# A nanobody interface on a Pseudomonas cation transporter

## The binding surface

The nanobody covers a face of β-strands and adjoining loops on a cation transporter from Pseudomonas, where nonpolar side chains lie among acidic and basic ones. The sequence shown may be one domain of that protein. All structures and outcomes here come from computational prediction, and none is measured.

Target sequence: MRLHELPLAVQAGQVKSLELISLEGGTYILTAVTAGNPLSVKDDNGVVLRLRSVEHARDLLQGVPELPFQLVHAEAHDQMCGMPPAASEPLRVPIAMRSAW

Starting nanobody: QVQLVQSGGGLVQAGGSLRLSCAASVRNLSIILMGWYRQAPGKQRELVADIFSDGTTYYADSGKGRFTISRDNAKNTVYLQMNRLKPEDTAVYYCHALLYGGRTRDAWGQGTQVTVSS

Folding the sequences together gives this model.
């Protein structure tokens, strides 16, 4: 789903929430949670957005109606460390879509 | 509910090629993306390449133009073709998957050693 399509998709109720996923190496990707599988958010050229920070994501989302927004830390080591899946579930934190300043 | 099994590491001379494979066994989960990270001794783990479920690819600068990521949807398998290998590519390569089944989570493969001799 391209970023410019996101406001209308949210208004139409097609998007339940947004997840900002923190990947290993300090990069973030943004996904739109739908009734089906989640959709990655892309630029106008069809390239998946790779964001530098939470604030970078908030800047891009200023034109998007507010909805549930979560920061997801995708760093899990359960397969490498032998830990149970429940013990290694990604950390999920509700965050505001708008800057508090 | 998820297991990532890697194959295809080893020792190769500089200028050579290797192909890494990662087969995902998933139950009641959909794959958002799969990809490869690598970690050399004393360094942080870094992204090499990934591929989203829609076929969109990304390559880190270190392997761009030399590495190709691909997937076989029928087998839930991702491949990394590494050409024109350099000693600097020596590392443990880890398969990574981002998954969805009501919530987003990830999984990692066991790692495979790639050693490029000069």

Numbering is sequential along each chain and follows no antibody scheme. Initially, the binder's CDR1 loop reaches target Asn37, while CDR2 meets target Ile29, Ser40, Lys42, Val48 and Arg50. CDR3 covers a region that includes target Glu19, Ile21, Pro38 and Glu89, and the framework rests against target Glu24.

## CDR3 and the interface salt bridges

R103H+T104Q replaces binder Arg103, which forms a salt bridge with target Glu89, and Thr104, which hydrogen-bonds to target Glu19 and lies against Ile21 and Val72. Given this pair, the mutant is expected to surpass the starting nanobody in binding, and it becomes the working design. Both new residues only graze the target. However, binder Arg105 gains a salt bridge with target Glu19, and binder Leu98 and Tyr100 reach target Leu23 and Val33, respectively. The benefit may therefore be indirect, and neither substitution can be credited alone.

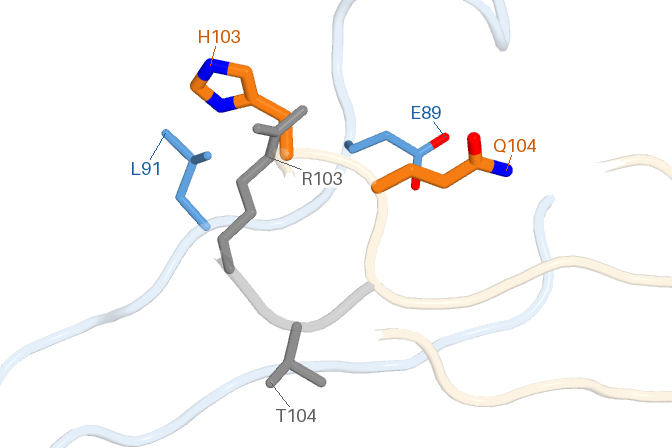
R103H+T104Q near target Glu89 and Leu91, with the old binder laid onto the new pose, old side chains gray, new ones orange and target residues blue. Dashes in these pictures mark polar contacts in a single prediction; some don't hold up in repeat predictions, and the text doesn't count them.

D50Y+R105S alters binder Asp50, which pairs with target Arg50, and binder Arg105, which pairs with target Glu19, touches Val72 and sits near the like-charged Arg92. With these substitutions, the nanobody is predicted to bind far worse, and they are dropped. No reliable pose emerges, but removing charged partners from both loops is a plausible cause.

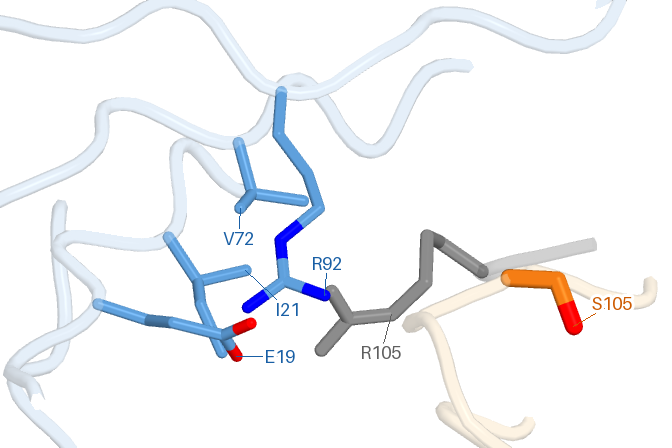
R105S laid onto the earlier pose, beside target Glu19, Ile21, Val72 and Arg92.

Y100S+R105I changes the same arginine along with binder Tyr100, which rests on target Val33 and Pro38. Swapped into the working design, the pair greatly impairs predicted binding and is not kept. Binder Ser100 retains only target Pro38, while binder Ile105 touches target Val72, Ala74 and Leu91. Binder Thr56 also leaves target Val48. The new nonpolar contacts apparently cannot replace the aromatic ring and the charge together.

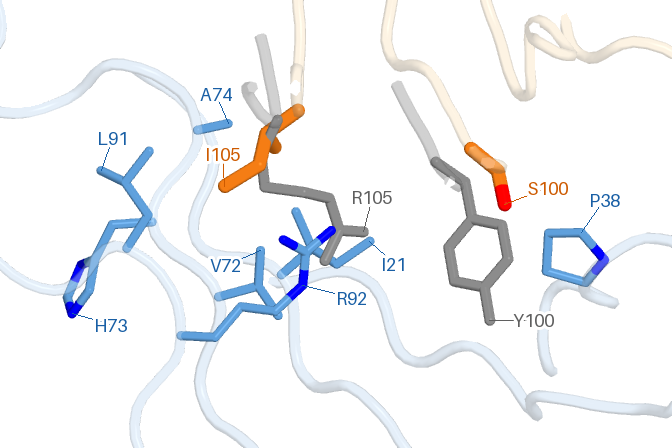
Y100S+R105I with target Pro38, Val72, Ala74 and Leu91.

## The CDR2 and CDR3 flanks

T56P replaces binder Thr56, which lies against target Val48 in the working design. On this prediction, the substitution would make binding stronger, and it is carried forward. Pro56 touches both target Lys42 and Val48. Farther away, binder Arg105 reaches target Ala74, and binder Asp106 hydrogen-bonds to the backbone of target Ala76. Proline restricts backbone motion and may hold CDR2 in a shape that suits this surface.

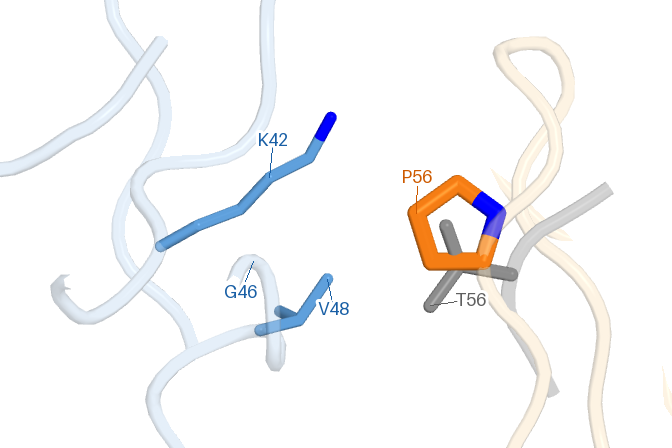
T56P with target Lys42, Gly46 and Val48.

H103R restores arginine where binder His103 touches target Glu89. Against the working design, it is predicted to leave binding about unchanged, so histidine stays. Arg103 forms a salt bridge with that glutamate and the framework gains contacts, but binder Asp106 loses its backbone hydrogen bond and approaches the like-charged target Glu75. These effects may cancel.

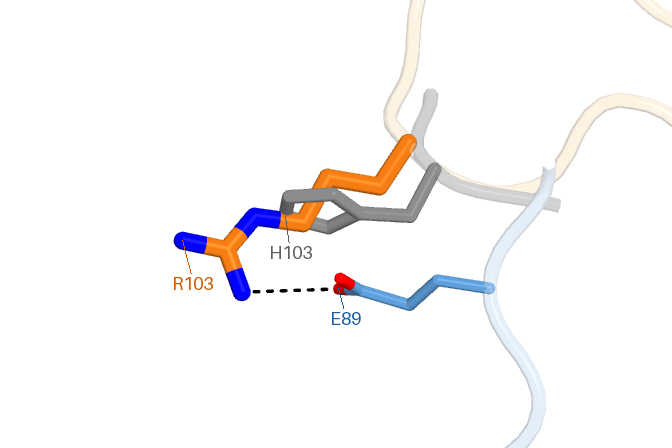
H103R beside target Glu89.

I32W+D50T+R105Y changes binder Ile32, which contacts target Pro38, and the binder's salt-bridge partners for target Arg50 and Glu19. Given these substitutions, the mutant is expected to fall far short of the working design in binding and is set aside. Its placement is uncertain. Lost charge pairing or the bulk of tryptophan could be responsible.

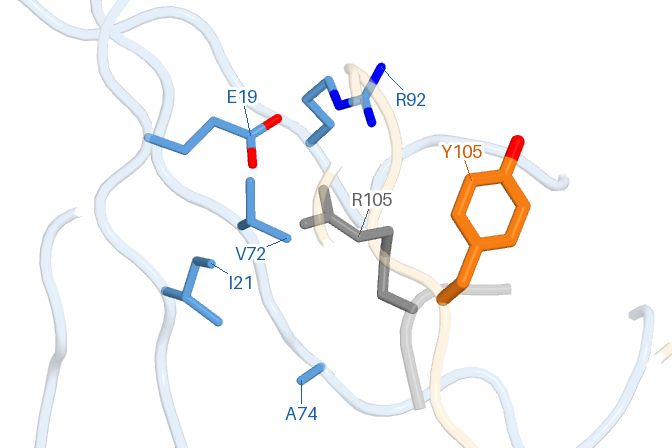
R105Y laid onto the earlier pose, near target Glu19, Val72, Ala74 and Arg92.

D54E+H103R lengthens binder Asp54, which pairs with target Lys42, and replaces binder His103 beside target Glu89. If the nanobody receives both, it is expected to bind about as well as before, and neither is adopted. Binder Glu54 trades the salt bridge for hydrogen bonds to the side chain and backbone of target Ser40, while binder Arg103 simply touches target Glu89. Binder Arg105 exchanges target Glu19 for backbone bonds to Ser22 and Val72, and binder Tyr100 leaves target Val33. The rearrangement seems to be an even trade.

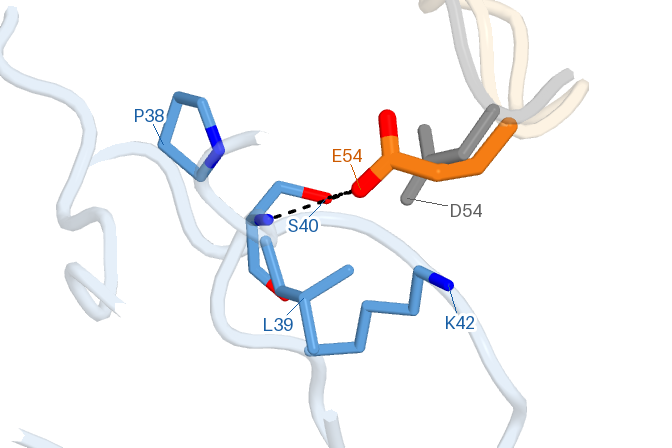
D54E with target Pro38, Leu39, Ser40 and Lys42.

## CDR1 and the nonpolar strand surface

S30P+D54G replaces binder Ser30, hydrogen-bonded to target Asn37, and binder Asp54, paired with target Lys42. Introduced into the working design, the change sharply weakens modelled binding and is discarded. The mutant cannot be placed with confidence. Neither new residue can make the former side-chain bonds, and either might distort its loop.

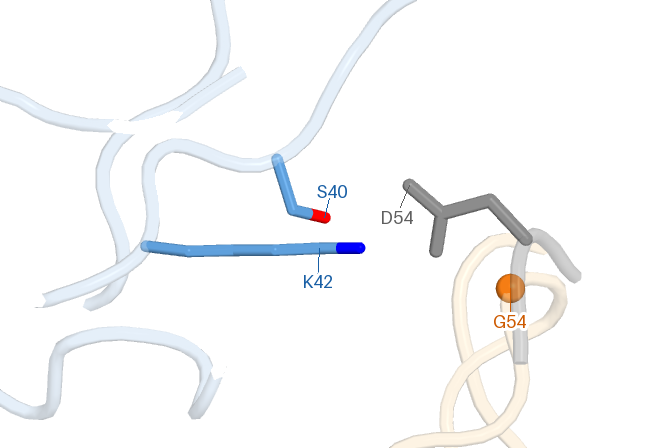
D54G near target Ser40 and Lys42.

L33Y enlarges binder Leu33, which only brushes target Leu23 and Ile29. On this prediction, it would make binding weaker, so the working design keeps leucine. Tyr33 settles against target Leu23, but binder Arg105 loses target Val72 and Ala74, and binder Asp106 loses its bond to target Ala76. In this sequence, the ring may fit at the expense of CDR3.

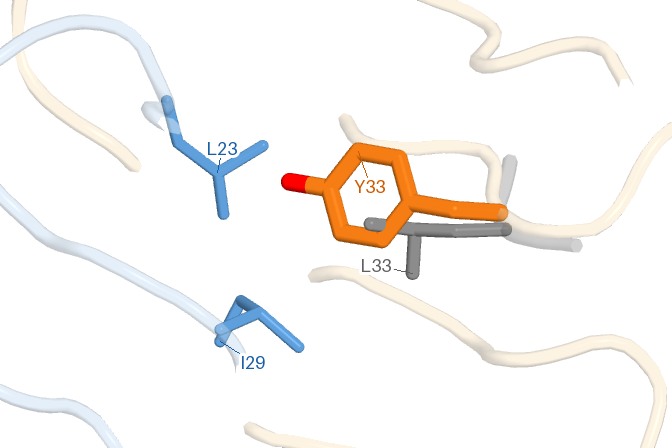
L33Y with target Leu23 and Ile29.

F52N+Y100R replaces binder Phe52, which covers target Ile29, Ser40 and Val48, and binder Tyr100, which covers target Val33 and Pro38. Against the working design, the pair is predicted to yield a far poorer binder and is rejected. No dependable pose is found. Polar or charged side chains probably suit these largely nonpolar patches less well than aromatic rings do.

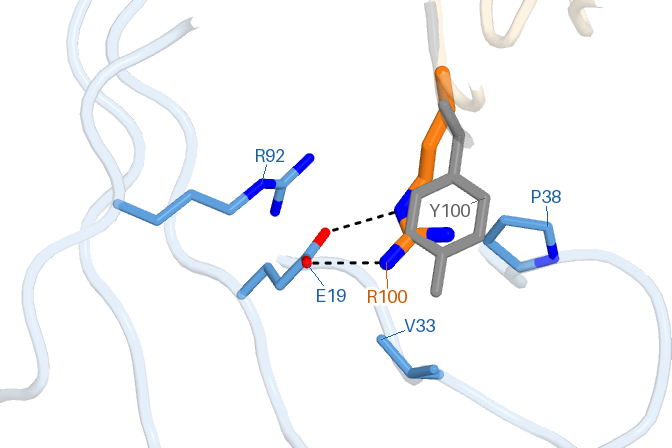
Y100R near target Glu19, Val33, Pro38 and Arg92.

## The charged patches and their neighbors

R105S alone replaces the binder arginine that pairs with target Glu19 and lies along Val72 and Ala74. Given this substitution, the mutant is expected to fall short of the working design in binding, and arginine is retained. Ser105 hydrogen-bonds to the backbone of target His73 and touches Leu91, but binder Ser30 and Asp106 lose their hydrogen bonds. This suggests that a long, positive side chain suits the glutamate-bearing edge of the site.

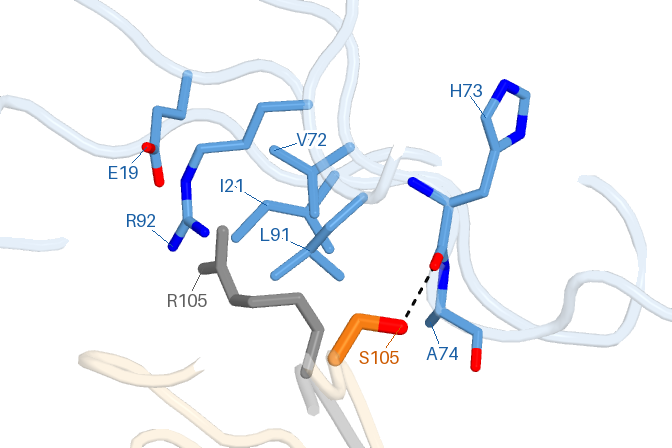
R105S with target Glu19, Val72, His73, Ala74 and Leu91.

L33F+P56D+R105E alters binder Leu33 near target Leu23, binder Pro56 against target Lys42 and Val48, and binder Arg105 opposite target Glu19. With all three, the nanobody is predicted to bind far worse, and none is kept. There is no trustworthy pose to inspect, although reversing the charge beside target Glu19 could cause repulsion, and any benefit of proline is forfeited.

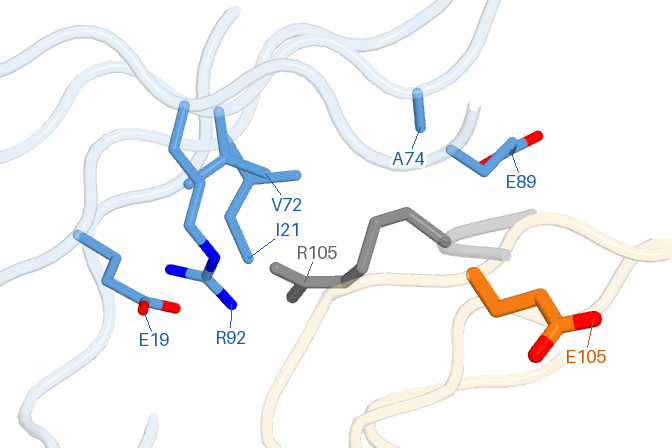
R105E near target Glu19, Val72, Glu89 and Arg92.

I32L+F52M+D54S changes the binder residues that touch target Pro38, cover target Ile29 and Val48, and pair with target Lys42, respectively. Swapped into the working design, the set severely impairs predicted binding and is dropped. The bound arrangement is unresolved. Leucine and methionine remain hydrophobic, so altered shape or the missing acid may account for the loss.

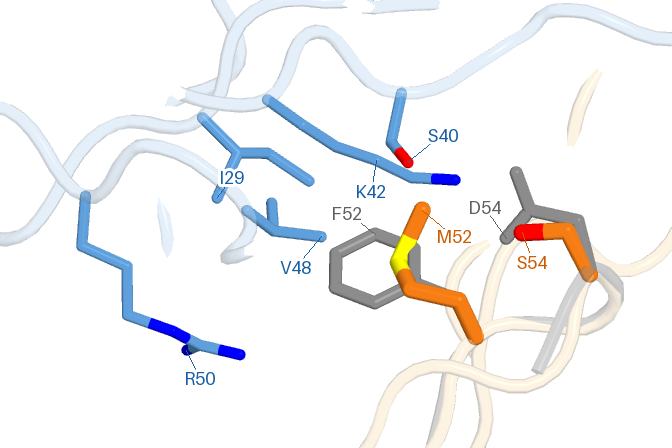
F52M+D54S laid onto the earlier pose, with target Ile29, Ser40, Lys42 and Val48.

D54E alone adds a methylene group to the binder's partner for target Lys42. On this prediction, binding would be about the same, and the working design stands. Glu54 again trades that salt bridge for hydrogen bonds to target Ser40, with the same CDR3 rearrangement as in D54E+H103R. Either acid appears acceptable here.

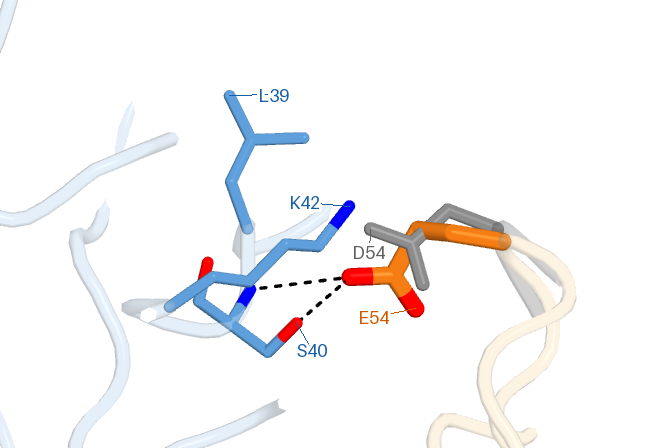
D54E with target Leu39, Ser40 and Lys42.

D50E+Y58F+R105Y changes binder Asp50 and Tyr58, which respectively pair with and lie against target Arg50, along with binder Arg105 opposite target Glu19. Against the working design, the mutant is predicted to be a much poorer binder and is set aside. It has no reliable pose. Losing the arginine probably contributes, but the conservative substitutions cannot be assumed harmless.

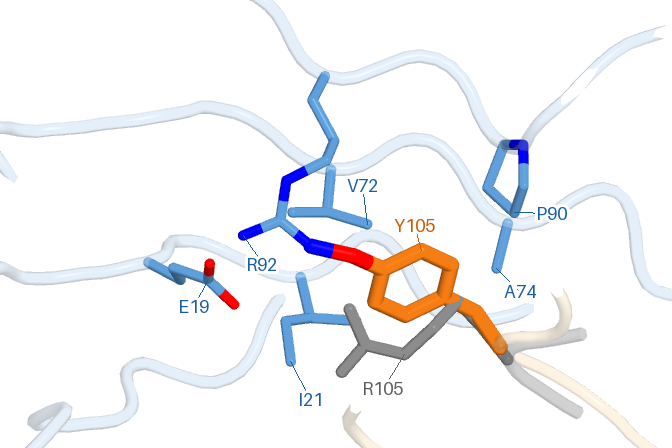
R105Y near target Glu19, Val72, Ala74 and Arg92.

L33Y+D54E+Q104T changes binder Leu33, which grazes target Leu23 and Ile29, binder Asp54, paired with target Lys42, and binder Gln104, which has no steady contact. Given this combination, the mutant is expected to surpass the working design in binding, and it takes its place. The pose shifts. Binder Tyr33 rests on target Leu23, binder Glu54 engages both target Ser40 and Lys42, and binder Thr104 hydrogen-bonds to target Glu19 and, through its backbone, to target Arg92. Binder His96 gains target Ala74, while binder Arg105 leaves target Glu19, Val72 and Ala74 for a salt bridge with Glu89. Because L33Y alone is unfavorable and D54E neutral, the substitutions may cooperate, although Q104T is not examined alone.

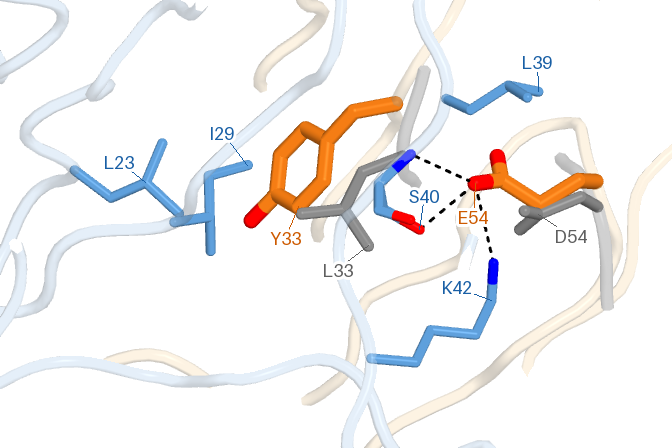
L33Y+D54E with target Leu23, Ile29, Ser40 and Lys42.

## The whole interface

This last mutant is the best design overall, with a confidently modelled interface and far better predicted binding than the start. It carries L33Y+D54E+T56P+R103H, position 104 having returned to threonine.

Final nanobody: QVQLVQSGGGLVQAGGSLRLSCAASVRNLSIIYMGWYRQAPGKQRELVADIFSEGPTYYADSGKGRFTISRDNAKNTVYLQMNRLKPEDTAVYYCHALLYGGHTRDAWGQGTQVTVSS

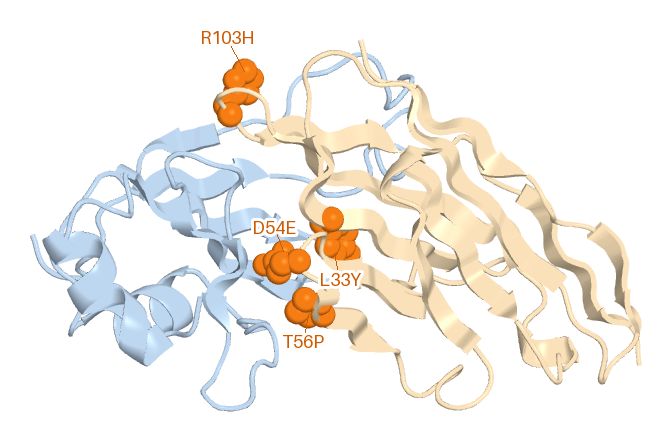
The final complex, with the target pale blue, the binder pale orange and side chains that differ from the start as orange spheres.

The predictions favor nonpolar cover over the strands and their border: binder Phe52 on target Ile29 and Val48, binder Leu98 on target Ile21, and binder Tyr100 on target Val33 and Pro38. On the basic flank, they favor binder Asp50 and Tyr58 against target Arg50, an acid at binder position 54 near target Ser40 and Lys42, and proline at binder position 56. On the acidic flank, they favor binder Arg105, whose partner varies with the pose, while binder position 103 accepts histidine or arginine. Binder Tyr33 is favored only in combination with Glu54 and Thr104.

The predictions disfavor removing the binder's charges at positions 50, 54 and 105 or its rings at 52 and 100. Among these losses, only that of Arg105 is isolated by a single substitution, so the other cautions rest on combined changes.